# Nanobody variants against a DUF2249 domain-containing protein

The target is a DUF2249 domain-containing protein from a Gammaproteobacteria bacterium.

Target sequence: MNKRHLDVRGLEAPEPLEKILGELDSLKTDQQLEVTHWREPLLLYPVLEKKGWQHSTEYDEKTRVYLIRIWKGSL

Starting nanobody, numbered sequentially along the chain: EVQLVESGGGLVQPGRSLTLSCAASGFTVSDWYMGWYRQAPGKQRELVAAILADSIEYADSVKGRFTISRDNAKNSIYLQMNSLRPEDTALYYCAALDILGNFRTYWGQGTQVTVSS

This is the structural model for those sequences.
Amino acid sequence: MNKRHLDVRGLEAPEPLEKILGELDSLKTDQQLEVTHWREPLLLYPVLEKKGWQHSTEYDEKTRVYLIRIWKGSL
Amino acid sequence: EVQLVESGGGLVQPGRSLTLSCAASGFTVSDWYMGWYRQAPGKQRELVAAILADSIEYADSVKGRFTISRDNAKNSIYLQMNSLRPEDTALYYCAALDILGNFRTYWGQGTQVTVSS
Repeated sequence: MNKRHLDVRGLEAPEPLEKILGELDSLKTDQQLEVTHWREPLLLYPVLEKKGWQHSTEYDEKTRVYLIRIWKGSL
Repeated sequence: EVQLVESGGGLVQPGRSLTLSCAASGFTVSDWYMGWYRQAPGKQRELVAAILADSIEYADSVKGRFTISRDNAKNSIYLQMNSLRPEDTALYYCAALDILGNFRTYWGQGTQVTVSS
């Protein structure tokens, strides 16, 4: 299983959404995109659902970052 | 051609209200991510409010005072700003993100809001 990582911390909205969508456009069915963000990207989720992407979000209190995992179908 | 035209800015006293408008052309506002952003002198541009489908997000600093809305018949979005404070003084931009096609963000030229005695 291949993972791609995208760090969008420090980017102004809506640039994180732009970059995430651009990465997903080329993501293969055996890949996962891991996104690091300072904020929970609430408006990302409707887009993911509309396009059929699976996702999960975790918050790490020690580092104070959100980790968003996005994948297409079976891992 | 995508165009965004903001209007409704001005000089107002603290505690008063303003409504900003953004008329869009070249796309359907209900299909895209739409938002209001602001930039005060010497600061980074920040999100004020955004709407996508049935979901809305506000900056913490404006929750309870500002309301974003969408009028599909006029292909427009609005920002109702109540209880304005001097800290709300900024250039306000309308933005639209093409979530269906090229993932580009389009920006208006901005409308100035000044809250001062």

Every structure and outcome here is computed, and none is measured.

## 1. I56M

The CDR2 edit I56M leaves the modelled interface essentially unchanged. Isoleucine only grazes target L43, and methionine makes no steady contact, which suggests a peripheral position. Binder Y33 and L97 lose packing on target P14 and E18, respectively, at no evident cost. The starting design is retained.

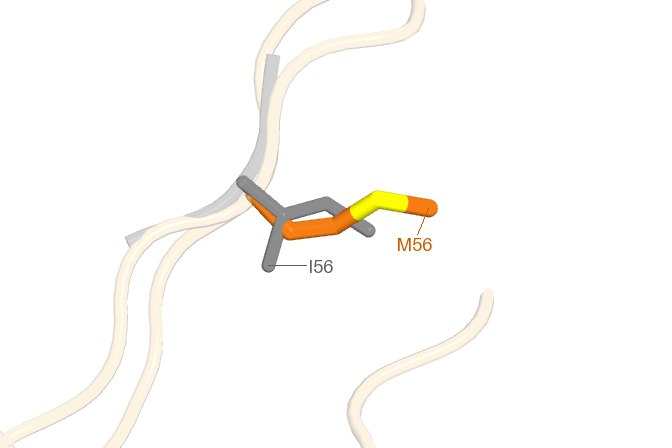
I56M with the old binder laid onto the new pose, old side chain gray and new orange, with no target residue (otherwise blue) close enough to draw. Each close-up shows one of several predicted models, with close polar atoms joined by dashes; the discussion ignores those that don't recur across predictions.

## 2. S55V

With S55V in CDR2, the modelled interface improves. Serine scarcely reaches target L43 and P46, whereas valine rests against both and adds L42, plausibly because its branched hydrocarbon suits this nonpolar helical patch. Binder Y37 also gains a hydrogen bond to the backbone of target A13. The variant becomes the best design so far.

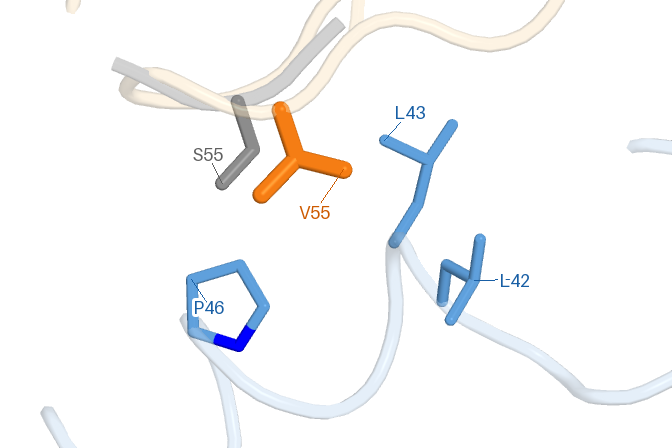
S55V beside target L42, L43 and P46.

## 3. V55A

The modelled interface deteriorates with V55A. Alanine keeps target L43 but gives up L42 and P46. Nonpolar character alone therefore seems insufficient, and the side chain probably needs valine's reach to span the patch. V55 stays.

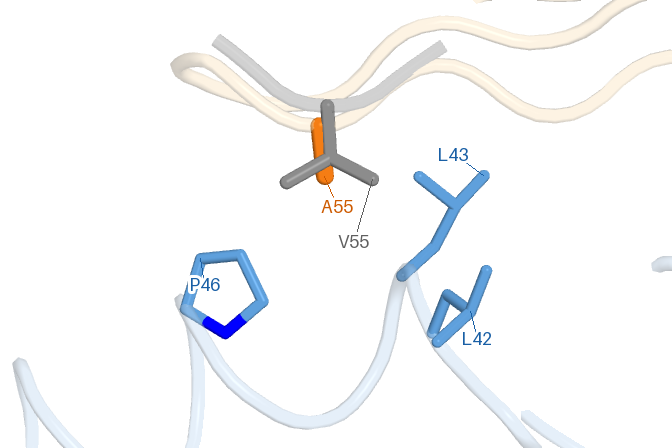
V55A with target L42, L43 and P46.

## 4. L52A

L52A, also in CDR2, makes the modelled interface deteriorate. Leucine lies against target P46 and V47, while alanine merely brushes L43 and P46. The shorter side chain probably leaves this hydrophobic surface poorly covered, and L52 is kept.

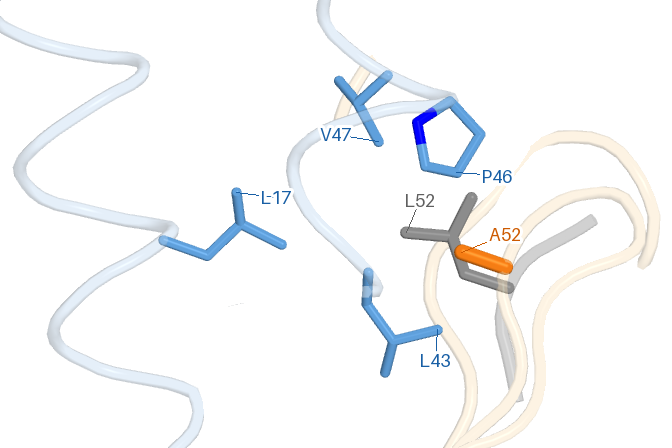
L52A near target L17, L43, P46 and V47.

## 5. L97I

Under the CDR3 edit L97I, the modelled interface deteriorates sharply. Packing shifts from target L17 and E18 to P14, while binder T105 loses both its P14 contact and its backbone hydrogen bond to target E18. As the two side chains are isomers, the likely cause is branching closer to the backbone. Leucine remains.

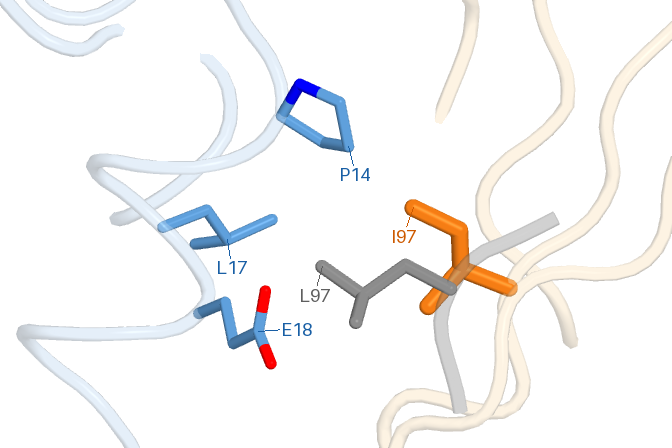
L97I alongside target P14, L17 and E18.

## 6. F103S

When CDR3 carries F103S, the modelled interface deteriorates. The phenyl ring covers L21, G22 and D25 on a target helix, but serine retains only L21. Glycine leaves room on a helix surface that a bulky nonpolar group probably shields better than a small polar one. The edit is dropped.

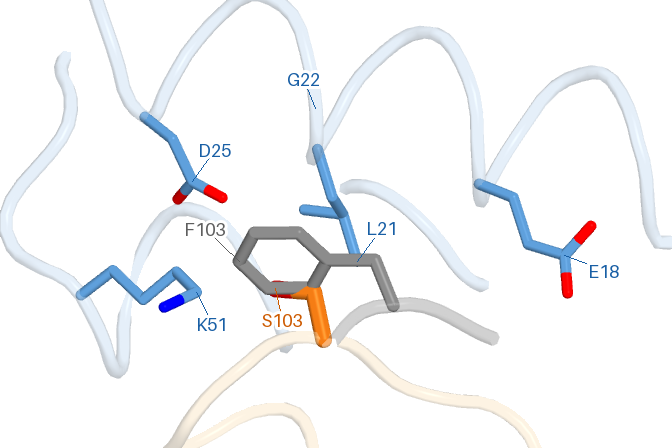
F103S with target E18, L21, G22, D25 and K51.

## 7. I56T

I56T causes the modelled interface to deteriorate. Both residues only skim target L43, so their direct contacts do not explain the result. The hydrogen bond from binder Y37 to target A13 disappears, although its role is uncertain. I56 is retained.

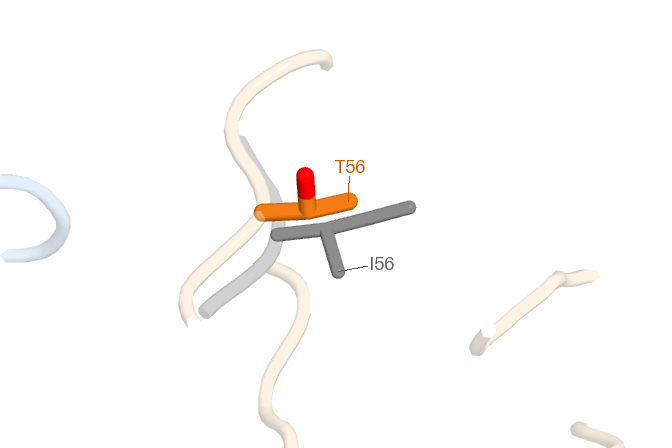
I56T, with no target residue near enough to show.

## 8. I99V

The CDR3 edit I99V improves the modelled interface. Valine preserves packing against target L21 and V47, though the backbone hydrogen bond to target K51 is lost. Binder L100 now meets target K50, while binder W107 leaves target P14. The smaller side chain may settle more easily between L21 and V47. V99 joins V55 in the best design so far.

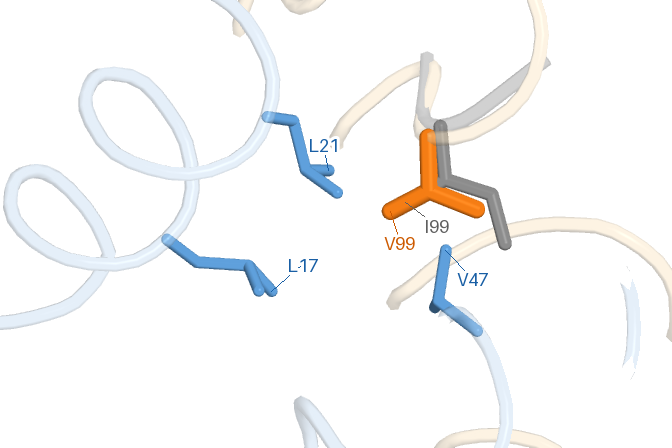
I99V among target L17, L21 and V47.

## 9. L52S

With L52S, the modelled interface deteriorates. In this background leucine contacts target L43 and V47, and serine holds only L43. Together with the alanine variant, this suggests that position 52 needs more hydrocarbon than either small residue offers. The edit is not kept.

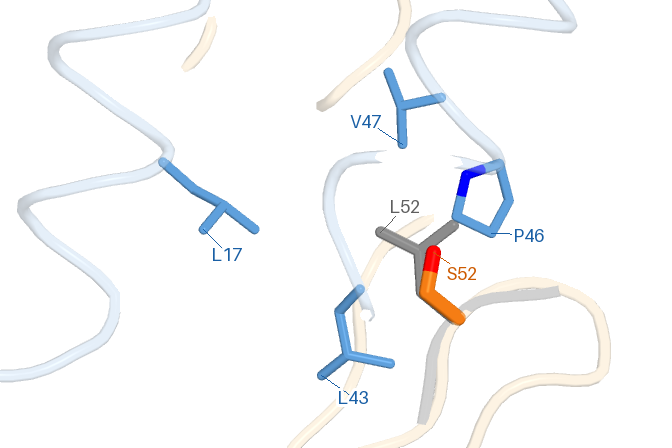
L52S beside target L17, L43, P46 and V47.

## 10. V99L

The modelled interface deteriorates markedly with V99L. Leucine keeps target V47 and restores the backbone hydrogen bond to K51, but loses L21. The salt bridge between binder E57 and target R39 also disappears. Side-chain fit appears to matter more here than the recovered hydrogen bond, and V99 stays.

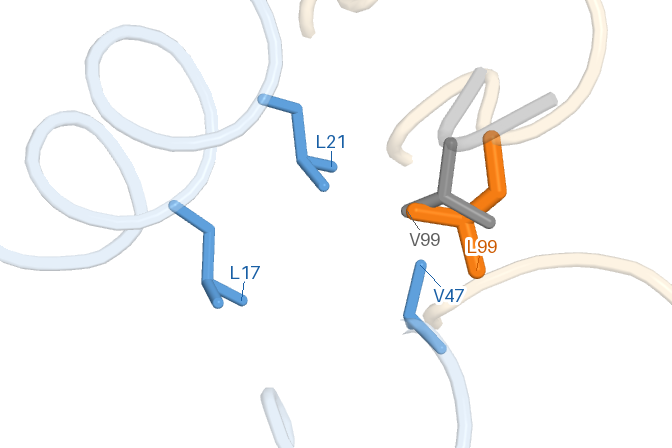
V99L among target L17, L21 and V47.

## 11. V55F/F103K

For the pair V55F/F103K, the modelled interface deteriorates severely. Binder F55 contacts target L43 and P46 but misses L42, which valine reaches. Binder K103 keeps target L21 and forms a salt bridge with D25, but loses G22. The new charge pair evidently does not offset the losses, though neither edit can be blamed alone. Both are discarded.

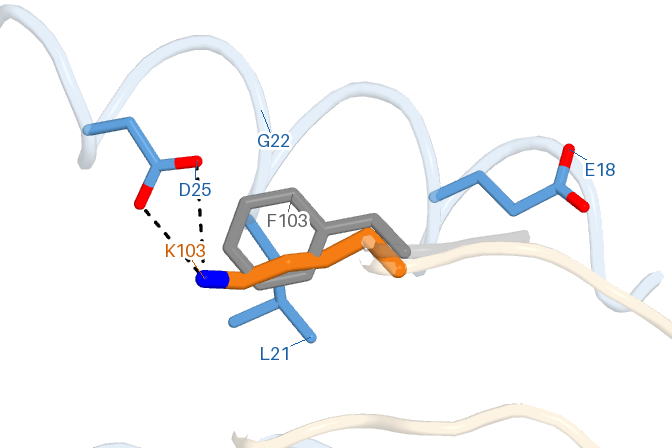
F103K with target E18, L21, G22 and D25.

## 12. I51L

After I51L in CDR2, the modelled interface is much the same. Either isomer makes only glancing contact with target L43, so the altered branching probably has little to disturb. The best design so far keeps I51.

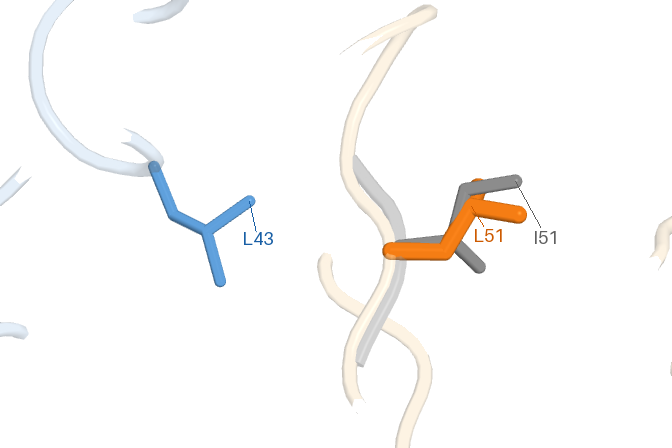
I51L near target L43.

## 13. I56N

The modelled interface deteriorates under I56N, and the edit is set aside. Marginal contact with target L43 persists, so the contacts offer no explanation. Since methionine is tolerated while threonine and asparagine are not, a nonpolar residue here may help support the binder's own loop.

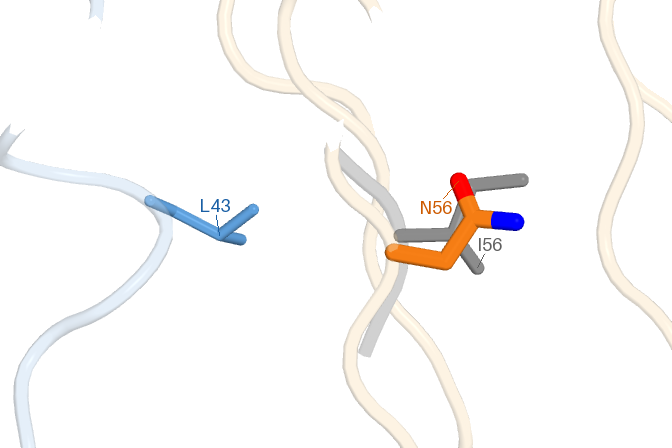
I56N near target L43.

## 14. E57V

E57V in CDR2 holds the modelled interface roughly level. Glutamate's salt bridge with target R39 gives way to valine packing against target L42 and L43. The two kinds of interaction seem to be of similar value here, and E57 is retained.

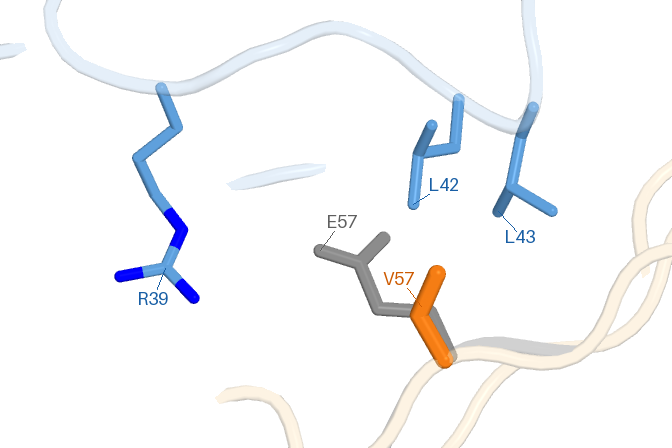
E57V alongside target R39, L42 and L43.

## 15. Y33F/L52W

With Y33F/L52W, spanning CDR1 and CDR2, the modelled interface deteriorates drastically. Beforehand, binder Y33 contacts target P14, L17 and L43, and binder L52 contacts target L43 and V47. The variant cannot be placed reliably on the target, so its contacts are unknown. Crowding by tryptophan is plausible but cannot be separated from loss of the tyrosine hydroxyl. Neither edit is kept.

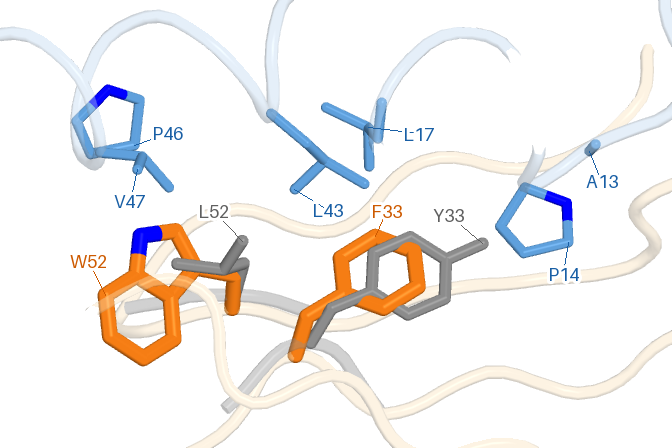
Y33F/L52W with target A13, P14, L17, L43, P46 and V47.

## 16. Y33V/L52V

With Y33V/L52V at the same positions, the modelled interface improves. Binder V33 gives up tyrosine's packing and only grazes target L43 and V47, while binder V52 keeps L43 and exchanges V47 for P46. Elsewhere, binder D31 gains a salt bridge with target K50, V99 regains its backbone hydrogen bond to target K51, and W107 returns to target P14, although Y37 loses its hydrogen bond to target A13. Reduced bulk may let the surrounding residues seat better, but the credit belongs to the pair. Both edits enter the best design so far.

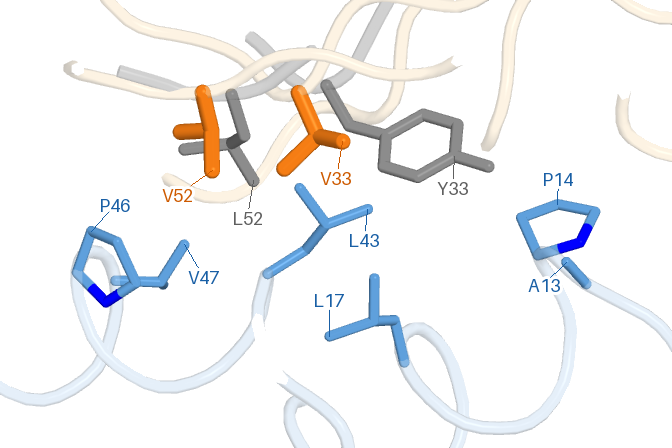
Y33V/L52V with target A13, P14, L17, L43, P46 and V47.

## 17. F103I

F103I makes little difference to the modelled interface. Isoleucine keeps target L21 and trades G22 and D25 for E18. Set against the serine result, this suggests that nonpolar bulk matters more than aromaticity. F103 remains.

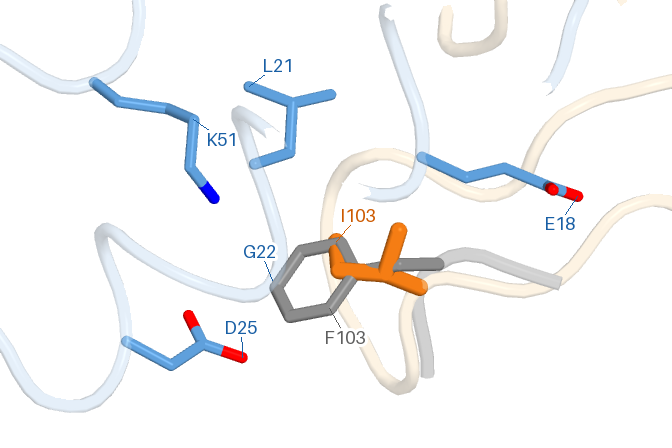
F103I beside target E18, L21, G22, D25 and K51.

## 18. L97Y

On introducing L97Y, the modelled interface deteriorates steeply. Tyrosine adds target E18 and L21 to leucine's contact with L17. However, binder V99 loses target L21, binder F103 loses target G22, and binder D31 loses its salt bridge. The ring probably gains its contacts by displacing well-placed neighbours, and the edit is rejected.

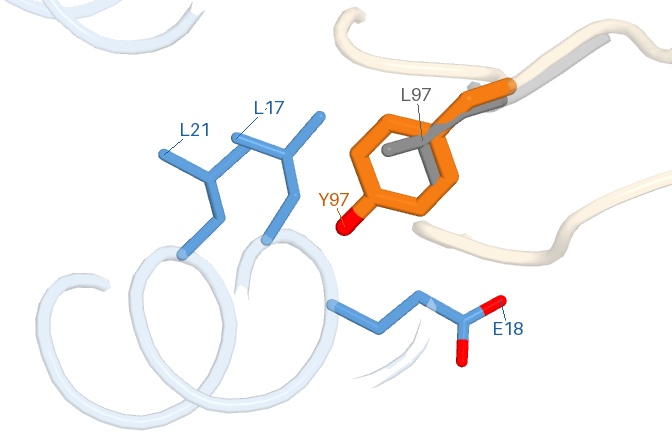
L97Y against target L17, E18 and L21.

## The best design and what the target favors

The best design overall is variant 16, which carries Y33V/L52V/S55V/I99V. Its modelled interface improves greatly on that of the starting design and is predicted with confidence.

Final sequence: EVQLVESGGGLVQPGRSLTLSCAASGFTVSDWVMGWYRQAPGKQRELVAAIVADVIEYADSVKGRFTISRDNAKNSIYLQMNSLRPEDTALYYCAALDVLGNFRTYWGQGTQVTVSS

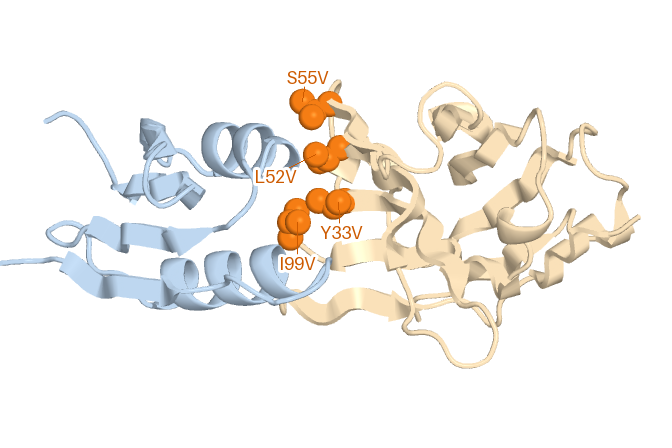
The whole final complex, with the target pale blue, the binder pale orange and side chains that differ from the start as orange spheres.

The predictions favor moderately sized nonpolar side chains against two helical patches. On the patch formed by target L42, L43, P46 and V47, they prefer valine at binder position 55 and a medium aliphatic residue at 52, with the pair V33/V52 faring best. Around target L17 and L21, they prefer leucine at binder position 97, valine at 99, which also reaches target V47, and phenylalanine or isoleucine at 103.

Around this core, binder Y37, L47, T105 and W107 cover the target loop at A13 and P14, and T105 hydrogen-bonds to target E18, although no variant tests these positions. Binder D31 and E57 form salt bridges with target K50 and R39, respectively, and valine serves about equally well at 57.

The predictions disfavor alanine or serine at binder positions 52 and 55, serine at 103, and small polar residues at 56. They also argue against isoleucine or tyrosine at 97, leucine at 99 and, on the weaker evidence of paired edits, large aromatics at 52 or 55. What they reward is a side chain large enough to cover its patch and compact enough to leave its neighbours in place.